# A minibinder against a carboxymuconolactone decarboxylase-like protein

A tryptophan on one of the target's helices was the landmark of this site, with leucines and alanines nearby and an extended loop alongside. The target was a carboxymuconolactone decarboxylase-like domain-containing protein from Hyphomonadaceae, and the binder was an 80-residue minibinder. All structures and binding outcomes here were computed, and none was checked by experiment.

Target sequence: MNDQFLDDVFLPDLGIAAGLAVWGFRACARGGAGCCTVVSGFSRAFGERNGPRVLGDVLNFARFIGHSGRRKVALAMPGCARLSSDELSIIACLAAGQAGDRALMDAHLTWLMASSPPADLSDTVLAITSAFQLAGLEIEMPELVVSASRPARSSIVAVESGHA

Starting binder: RKIIINLNSASSGQAILLIASAAKRKGKSIDEAVEKIREYLKKHKDDIDIDEETMYLAFKDLGYSEEEAKRLLEVFKEFD

Here is the predicted structure of the unmutated complex.
């Protein structure tokens, strides 16, 4: 399937917070939550006390998806600059939770799980987003632009700057 | 900053969730939400493979009523 990676979307372009979240999720899903690089990255982002706790919440998030989900999610290797569409849903649920949009957060979790998320999963995601918020790490909601007459194989990604 | 992702790069399920969520957030009627999803499906009909049970649950999560969620799902039958 040639839709495993998103075209023209690269993780570094989504900002540091999304990058950290996806990197942590990938590492946790692959059994790398104890990797010193991942532990150090979260300690730097959240402090020595909070870093391990936030990473633990990310591990629980990954375990909920992997253990209780009704389908496999597509993940790239931890250092990969490319994204799958499932990883976009991971970013979207975190961004929604951080913005207080529980409806959208839970919809993306339902999509990732292929079933209704248990309350413990939703609570885990909210704990992660709260920690990101307190650390000043904003995860921006991905936006989609519908090309009115473009072929389905468009590779154009327009990145618009924030406003001054 | 806004990050713009070409809708043609998202999976059908993810794109439909984003369309439905945007319609709900902007206060669009169910008829308008149905039409926006229909427009998406017309452009991507060859790649539609959506688990209707999962989509139904996700529409309910977004705050659509049972009847609204069923109306949104009926659009997919137009492309069988």
């Amino acid at each position: 399937m040639n839709d495993q990676f998103l075209d023209d979307v690269f993780l570094p372009d989504l900002g540091i917070a999304a990058g950290l979240a996806v990197w942590g999720f990938r590492a946790c899903a692959r059994g790398g939550a104890g990797c010193c690089t991942v532990v150090s990255g979260f300690s730097r982002a959240f402090g020595e006390r909070n870093g391990p706790r936030v990473l633990g919440d990310v591990l629980n998030f990954a375990r909920f998806i992997g253990h209780s989900g009704r389908r496999k999610v597509a993940l790239a290797m931890p250092g990969c600059a490319r994204l799958s569409s499932d990883e976009l849903s991971i970013i979207a649920c975190l961004a929604a939770g951080q913005a207080g949009d529980r409806a959208l957060m839970d919809a993306h979790l339902t999509w990732l799980m292929a079933s209704s998320p248990p309350a413990d999963l939703s609570d885990t995601v909210l704990a992660i987003t709260s920690a990101f918020q307190l650390a000043g790490l904003e995860i921006e909601m991905p936006e989609l632009v519908v090309s009115a007459s473009r072929p389905a194989r468009s590779s154009i990604v327009a990145v618009e700057s924030g406003h001054a | 900053r806004k990050i713009i992702i070409n809708l043609n790069s998202a999976s059908s399920g993810q794109a439909i969730l984003l369309i439905a969520s945007a319609a709900k957030r902007k206060g669009k009627s169910i008829d308008e939400a149905v039409e926006k999803i229909r427009e998406y499906l017309k452009k991507h009909k060859d790649d539609i493979d959506i688990d209707e049970e999962t989509m139904y649950l996700a529409f309910k999560d977004l705050g659509y009523s049972e009847e609204e969620a069923k109306r949104l799902l009926e659009v997919f039958k137009e492309f069988d």

Initially, binder helices 1 and 3 lay against the target surface around that tryptophan, W111, while the binder's N-terminal segment paired backbone to backbone with target E143 and V145. Each round mutated the incumbent, the best binder up to that point.

## The helical face and the N-terminal segment

Round 1 tried L62Y, in helix 3, where the leucine packed against target L104 and A107. With this variant, binding was expected to fall sharply relative to the incumbent. No reliable pose emerged, perhaps because a large ring with a polar tip could not fit that small nonpolar patch.

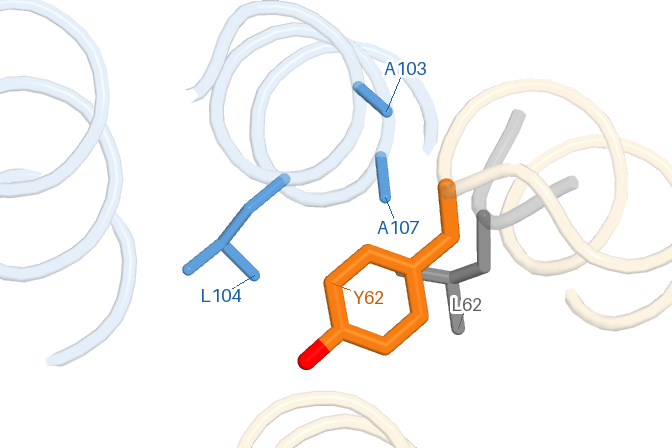
L62Y beside target A103, L104 and A107, with the old side chain gray, the new one orange and target residues blue. Throughout, dashed lines are the polar contacts of just the one model drawn; the text goes by what most predictions agree on, which may be fewer bonds.

Round 2 made I3V in the N-terminal segment, where the isoleucine touched target L14 and shared a backbone hydrogen bond with E143. Following I3V, predicted binding was enhanced, and the variant became the incumbent. The valine only grazed target A158, far along the sequence from its old partners, so the contacts did not explain the gain.

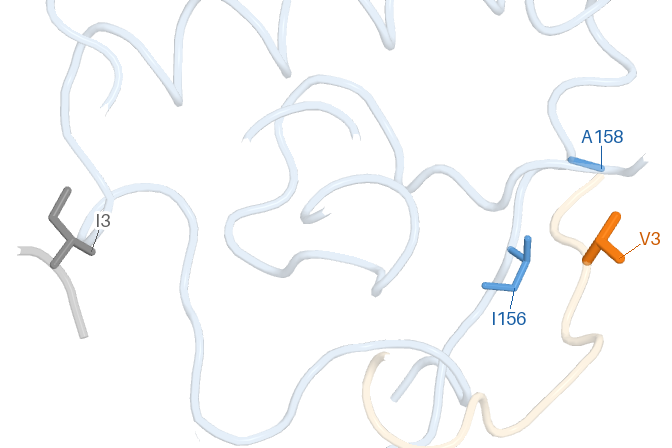
I3V near target I156 and A158, with the old binder laid onto the new pose.

In round 3, D61V replaced a helix 3 aspartate that lay against target D106 and A107 and hydrogen-bonded to T110. The model suggested that this binder might well bind less avidly. Valine kept the packing but could not make the hydrogen bond, a likely cause of the decline. The pose also shifted, and binder A58 lost target A107.

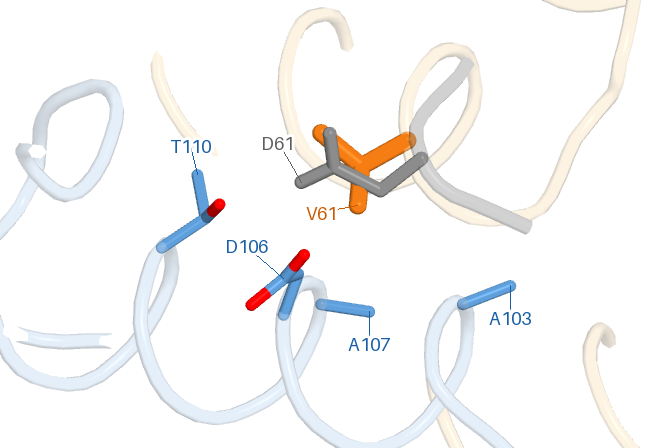
D61V with target D106, A107 and T110.

Round 4 brought Q14K to helix 1, where the glutamine rested on target L88. Binding was expected to decrease greatly. In a shifted pose, the lysine touched target S85 and W111 and formed a salt bridge with D86, but also came close to the target's R71. Repulsion from that arginine and the loss of L88 may have outweighed the new ion pair.

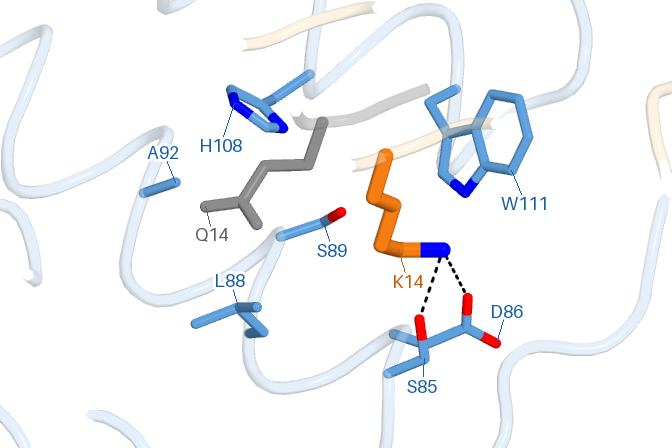
Q14K among target S85, D86, L88 and W111.

Round 5 tested L57I, at a helix 3 leucine lying against target S115. Following this mutation, predicted binding was much reduced, and the binder could not be placed with confidence. Isoleucine branches closer to the backbone and suits helices less well, but with no pose to inspect, the cause remained uncertain.

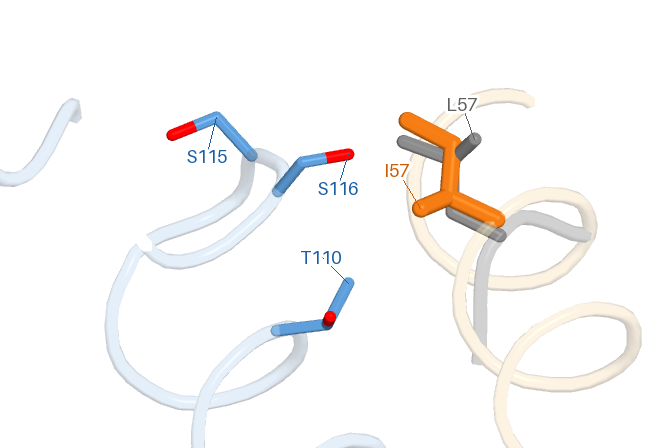
L57I near target T110, S115 and S116.

Round 6 combined I4E+L57K+D61A. In the incumbent, I4 had no stable partner, L57 touched target S115, and D61 met target D106, A107 and T110. The variant was predicted to bind less avidly. The pose moved, with E4 against target V145, K57 merely brushing T110, S115 and S116, and A61 retaining D106 and A107. The T110 hydrogen bond was gone again, although no single mutation could be blamed.

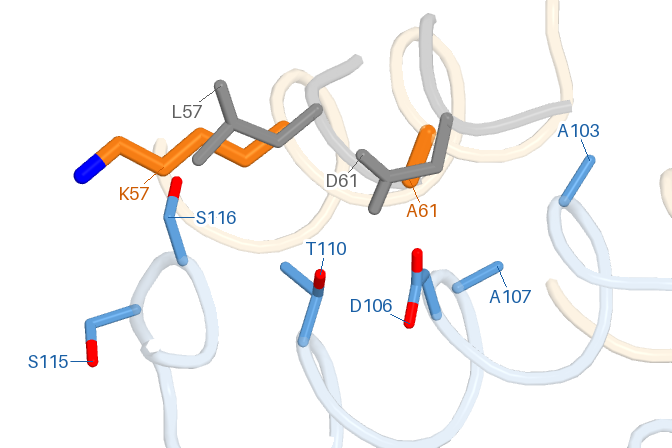
D61A and L57K with target D106, A107, T110 and S115.

Round 7 placed R1W at the N-terminus, where the incumbent's arginine made no lasting contact. Binding was expected to decrease. The tryptophan found no partner either and the pose shifted, leaving no direct explanation in the contacts.

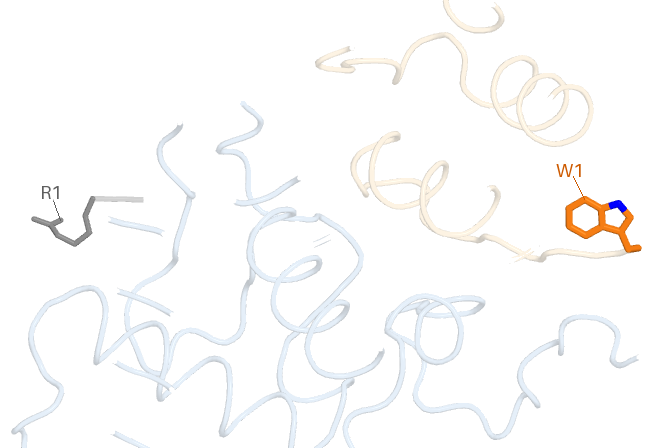
R1W, with the old binder laid onto the new pose and no target residue close enough to draw.

Round 8 joined S11T+L57T+D61E. Binder S11 grazed target S85, L57 lay on S115, and D61 held its hydrogen bond to T110 beside D106 and A107. Following these mutations, computed binding dropped steeply. T11 had no consistent contact, and T57 packed against target T110. E61 kept its packing but lost the hydrogen bond and brought its charge near target D106. Repulsion between the acids plausibly contributed, though its share could not be isolated.

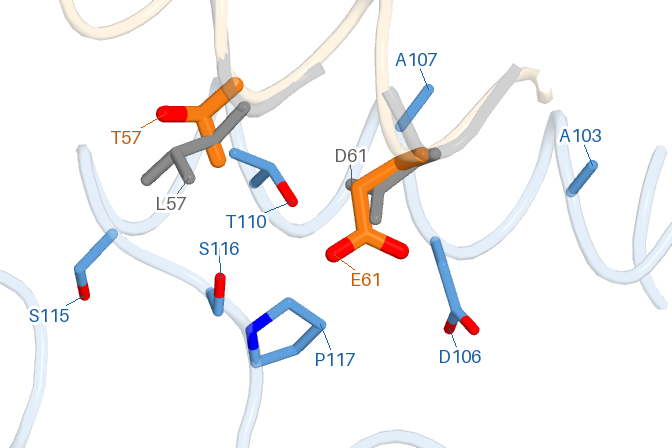
D61E and L57T with target D106, A107, T110 and S115.

Round 9 exchanged the leucine beside target S115 through L57R. The model had this binder binding far less avidly and gave no dependable pose. Since isoleucine had fared just as poorly, charge alone was an unlikely explanation, and leucine's particular shape may have mattered.

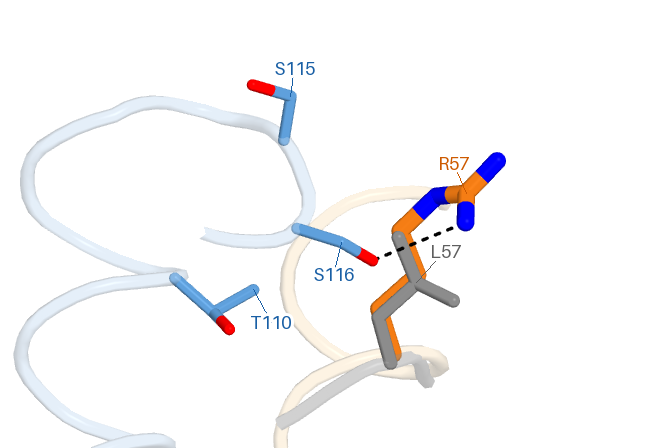
L57R near target T110, S115 and S116.

Round 10 tried D61F on the aspartate hydrogen-bonded to target T110. Binding was expected to decrease greatly, and no convincing complex formed. Phenylalanine added bulk and could not supply that bond. Every replacement tried here gave it up, which suggested that both aspartate's short reach and its carboxylate were useful.

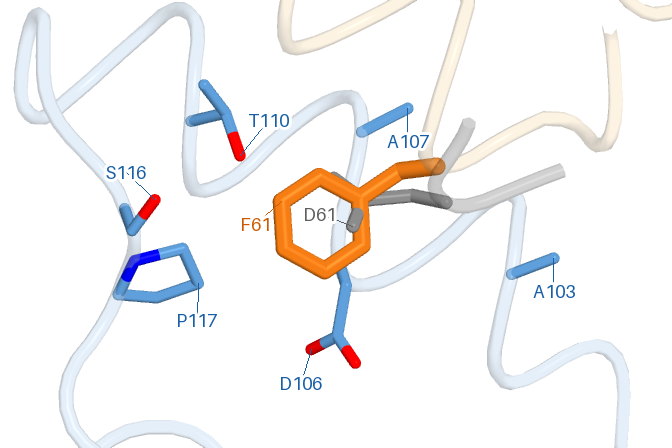
D61F with target D106, A107 and T110.

Round 11 made L17Y in helix 1, where the leucine nestled against target A107, H108 and W111. Following L17Y, predicted binding was severely reduced, again without a trustworthy pose. As at position 62, tyrosine was probably too large or too polar for a space that leucine filled.

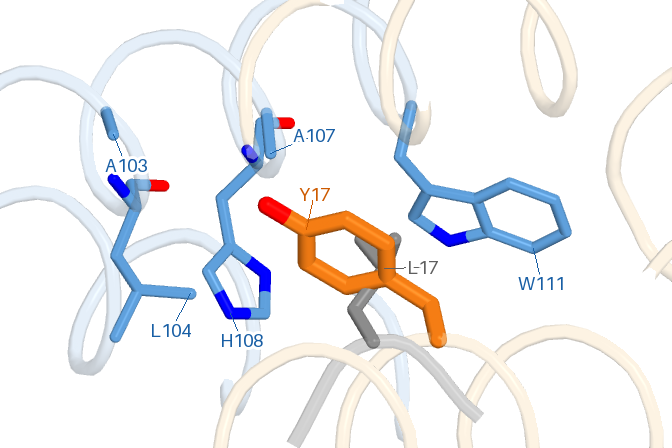
L17Y by target A107, H108 and W111, with the variant laid onto the earlier design's pose.

## The backbone pairing and the tryptophan's neighbors

Round 12 shortened an N-terminal side chain with I5V. The isoleucine had been well engaged in the starting design but had no stable contact in the incumbent. With I5V, the binder was predicted to bind more avidly, and it took over as incumbent. Valine packed among target V9, L88, P142 and L144, with backbone hydrogen bonds to E143 and V145, while binder N6 and N8 gained hydrogen bonds to target S147. The smaller side chain, well suited to an extended backbone, apparently let the segment settle back onto the loop.

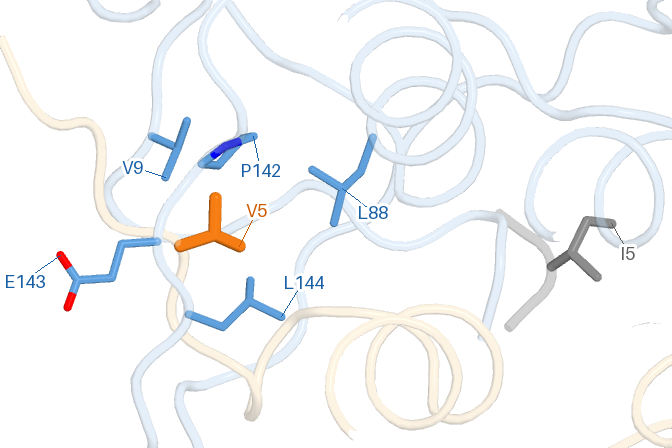
I5V among target V9, L88, P142 and L144, with the old binder laid onto the new pose.

Round 13 introduced A58V in helix 3, where the alanine touched target A107 and T110. Binding was expected to increase, and the mutation was carried forward. Valine contacted T110 and W111, probably covering more of the indole with nonpolar surface. Elsewhere, binder V3, Q14 and L57 gained target D13, W111 and T110, respectively, while L7, Q14 and L18 lost L144, L88 and H108, so the benefit may have involved a wider adjustment.

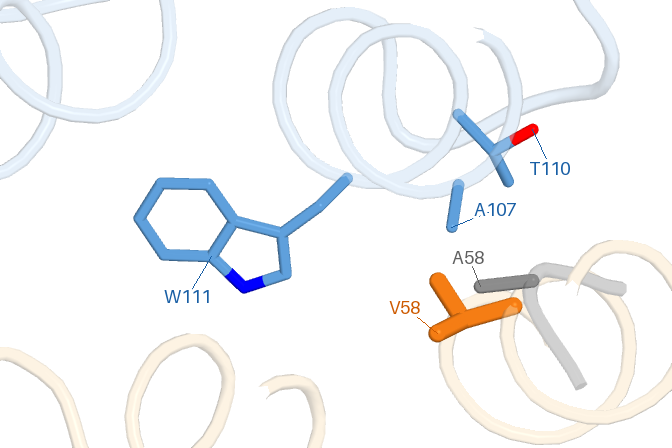
A58V with target A107, T110 and W111.

Round 14 combined V5A+L7I+L57F. V5 sat among target V9, L88, P142 and L144, L7 touched V146 and paired with the V145 backbone, and L57 lay on T110 and S115. Following these mutations, modelled binding was reduced. A5 kept its backbone bonds but lost its packing, I7 added target L144, and F57 only skimmed T110 and S116. Binder V3 and N8 also lost target D13 and S147. Poorer packing at position 5 or 57 could have been responsible.

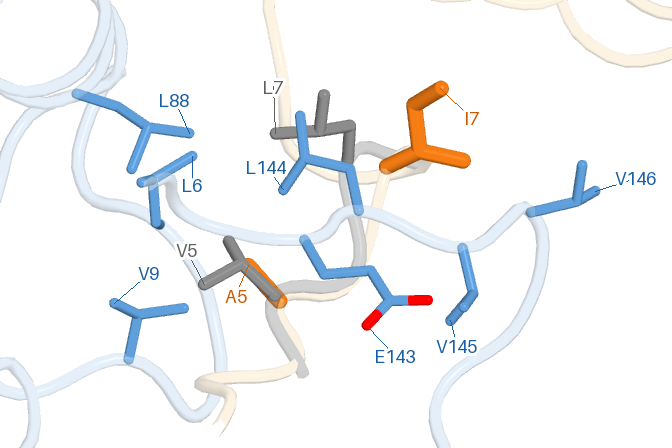
V5A and L7I with target V9, L88, L144, V145 and V146.

Round 15 made S11F+Q14T+R71K. Binder S11 touched target W111, and Q14 packed against S85 and W111 while hydrogen-bonding to S89 and the S85 backbone. The binder's R71, in helix 4, had no regular partner. The variant was predicted to bind more avidly and became the incumbent. T14 kept those hydrogen bonds and packed against target S85, L88 and S89, whereas F11 and K71 made no lasting contact. Binder L7 and I19 gained target L144 and I50 gained W111, although V3 lost D13 and the L7 and N8 hydrogen bonds to V145 and S147 disappeared. Threonine's hydroxyl and methyl seemed suited to this partly polar spot, but it was never tested alone.

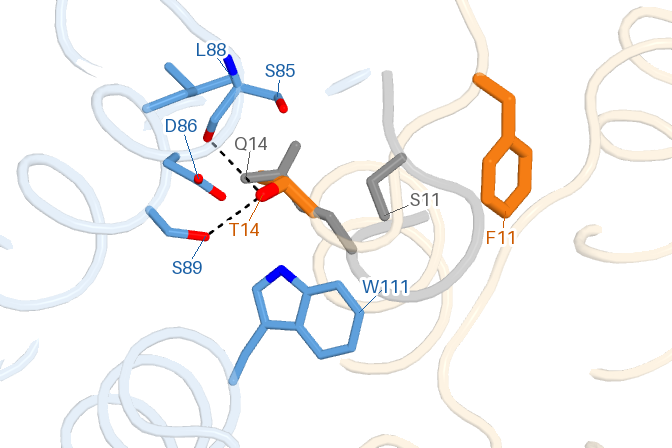
Q14T and S11F with target S85, L88, S89 and W111.

## The rim along the target's loop

Round 16 tested R1G, at an arginine that now brushed target E138 and E140. Binding was expected to stay about level, so the incumbent remained. The glycine backbone hydrogen-bonded to E138 and to the M141 backbone, suggesting that the arginine side chain had been dispensable.

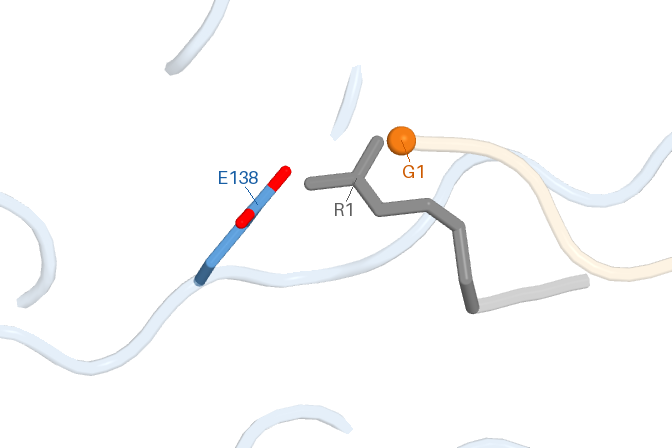
R1G beside target E138, with the old binder laid onto the new pose.

Round 17 made K43A in helix 2, where the lysine lightly touched target V146. Following K43A, predicted binding was essentially unaltered, and the mutation was not kept. Alanine grazed target S147 and R150, and binder E39 picked up V146. The position was probably too peripheral to matter much.

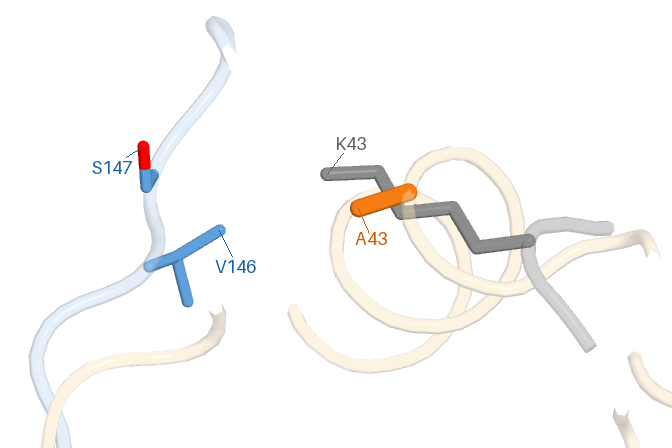
K43A near target V146 and S147.

Round 18 tried K2R, at a lysine that packed against target E143 and formed a salt bridge with it. The model suggested that the binder would bind much as before, and the incumbent stood. Arginine touched target M141 and E143 without the salt bridge, while binder R1 and V3 paired with the M141 backbone and I4 met E143. These gains and losses may have cancelled.

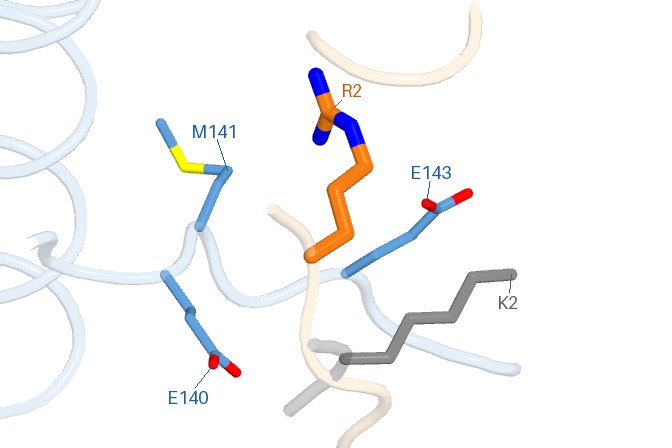
K2R with target E140, M141 and E143.

## The interface as a whole

The best design came from round 15 and carried I3V+I5V+S11F+Q14T+A58V+R71K. Its interface was modelled with confidence, and its predicted binding was far better than that of the starting binder.

Final binder: RKVIVNLNSAFSGTAILLIASAAKRKGKSIDEAVEKIREYLKKHKDDIDIDEETMYLVFKDLGYSEEEAKKLLEVFKEFD

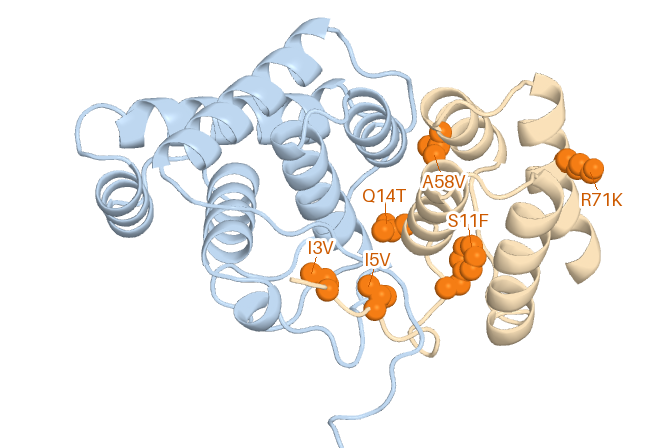
The final complex, with the target pale blue, the binder pale orange and side chains that differ from the start as orange spheres.

The predictions favored nonpolar cover for target W111, supplied by binder I50, T54, M55 and V58, with leucines at 17 and 62 against the neighboring A107. Along the target's loop, they favored valines at 3 and 5, both paired with the E143 backbone, while binder L7, L18 and I19 gathered around target L144.

Among polar residues, the favored design had a short acid at 61 hydrogen-bonded to target T110 and a small neutral side chain at 14 hydrogen-bonded to S85 and S89. Binder K2 and R25 added salt bridges to target E143 and D101, though neither was shown to be essential.

The predictions argued against tyrosine at 17 or 62, lysine at 14, tryptophan at 1, and every variant that replaced L57 or D61. Trimming positions 1 and 43, or swapping lysine for arginine at 2, made little predicted difference. In the core of the site, they favored compact side chains and small steps in size over added rings or long charged groups.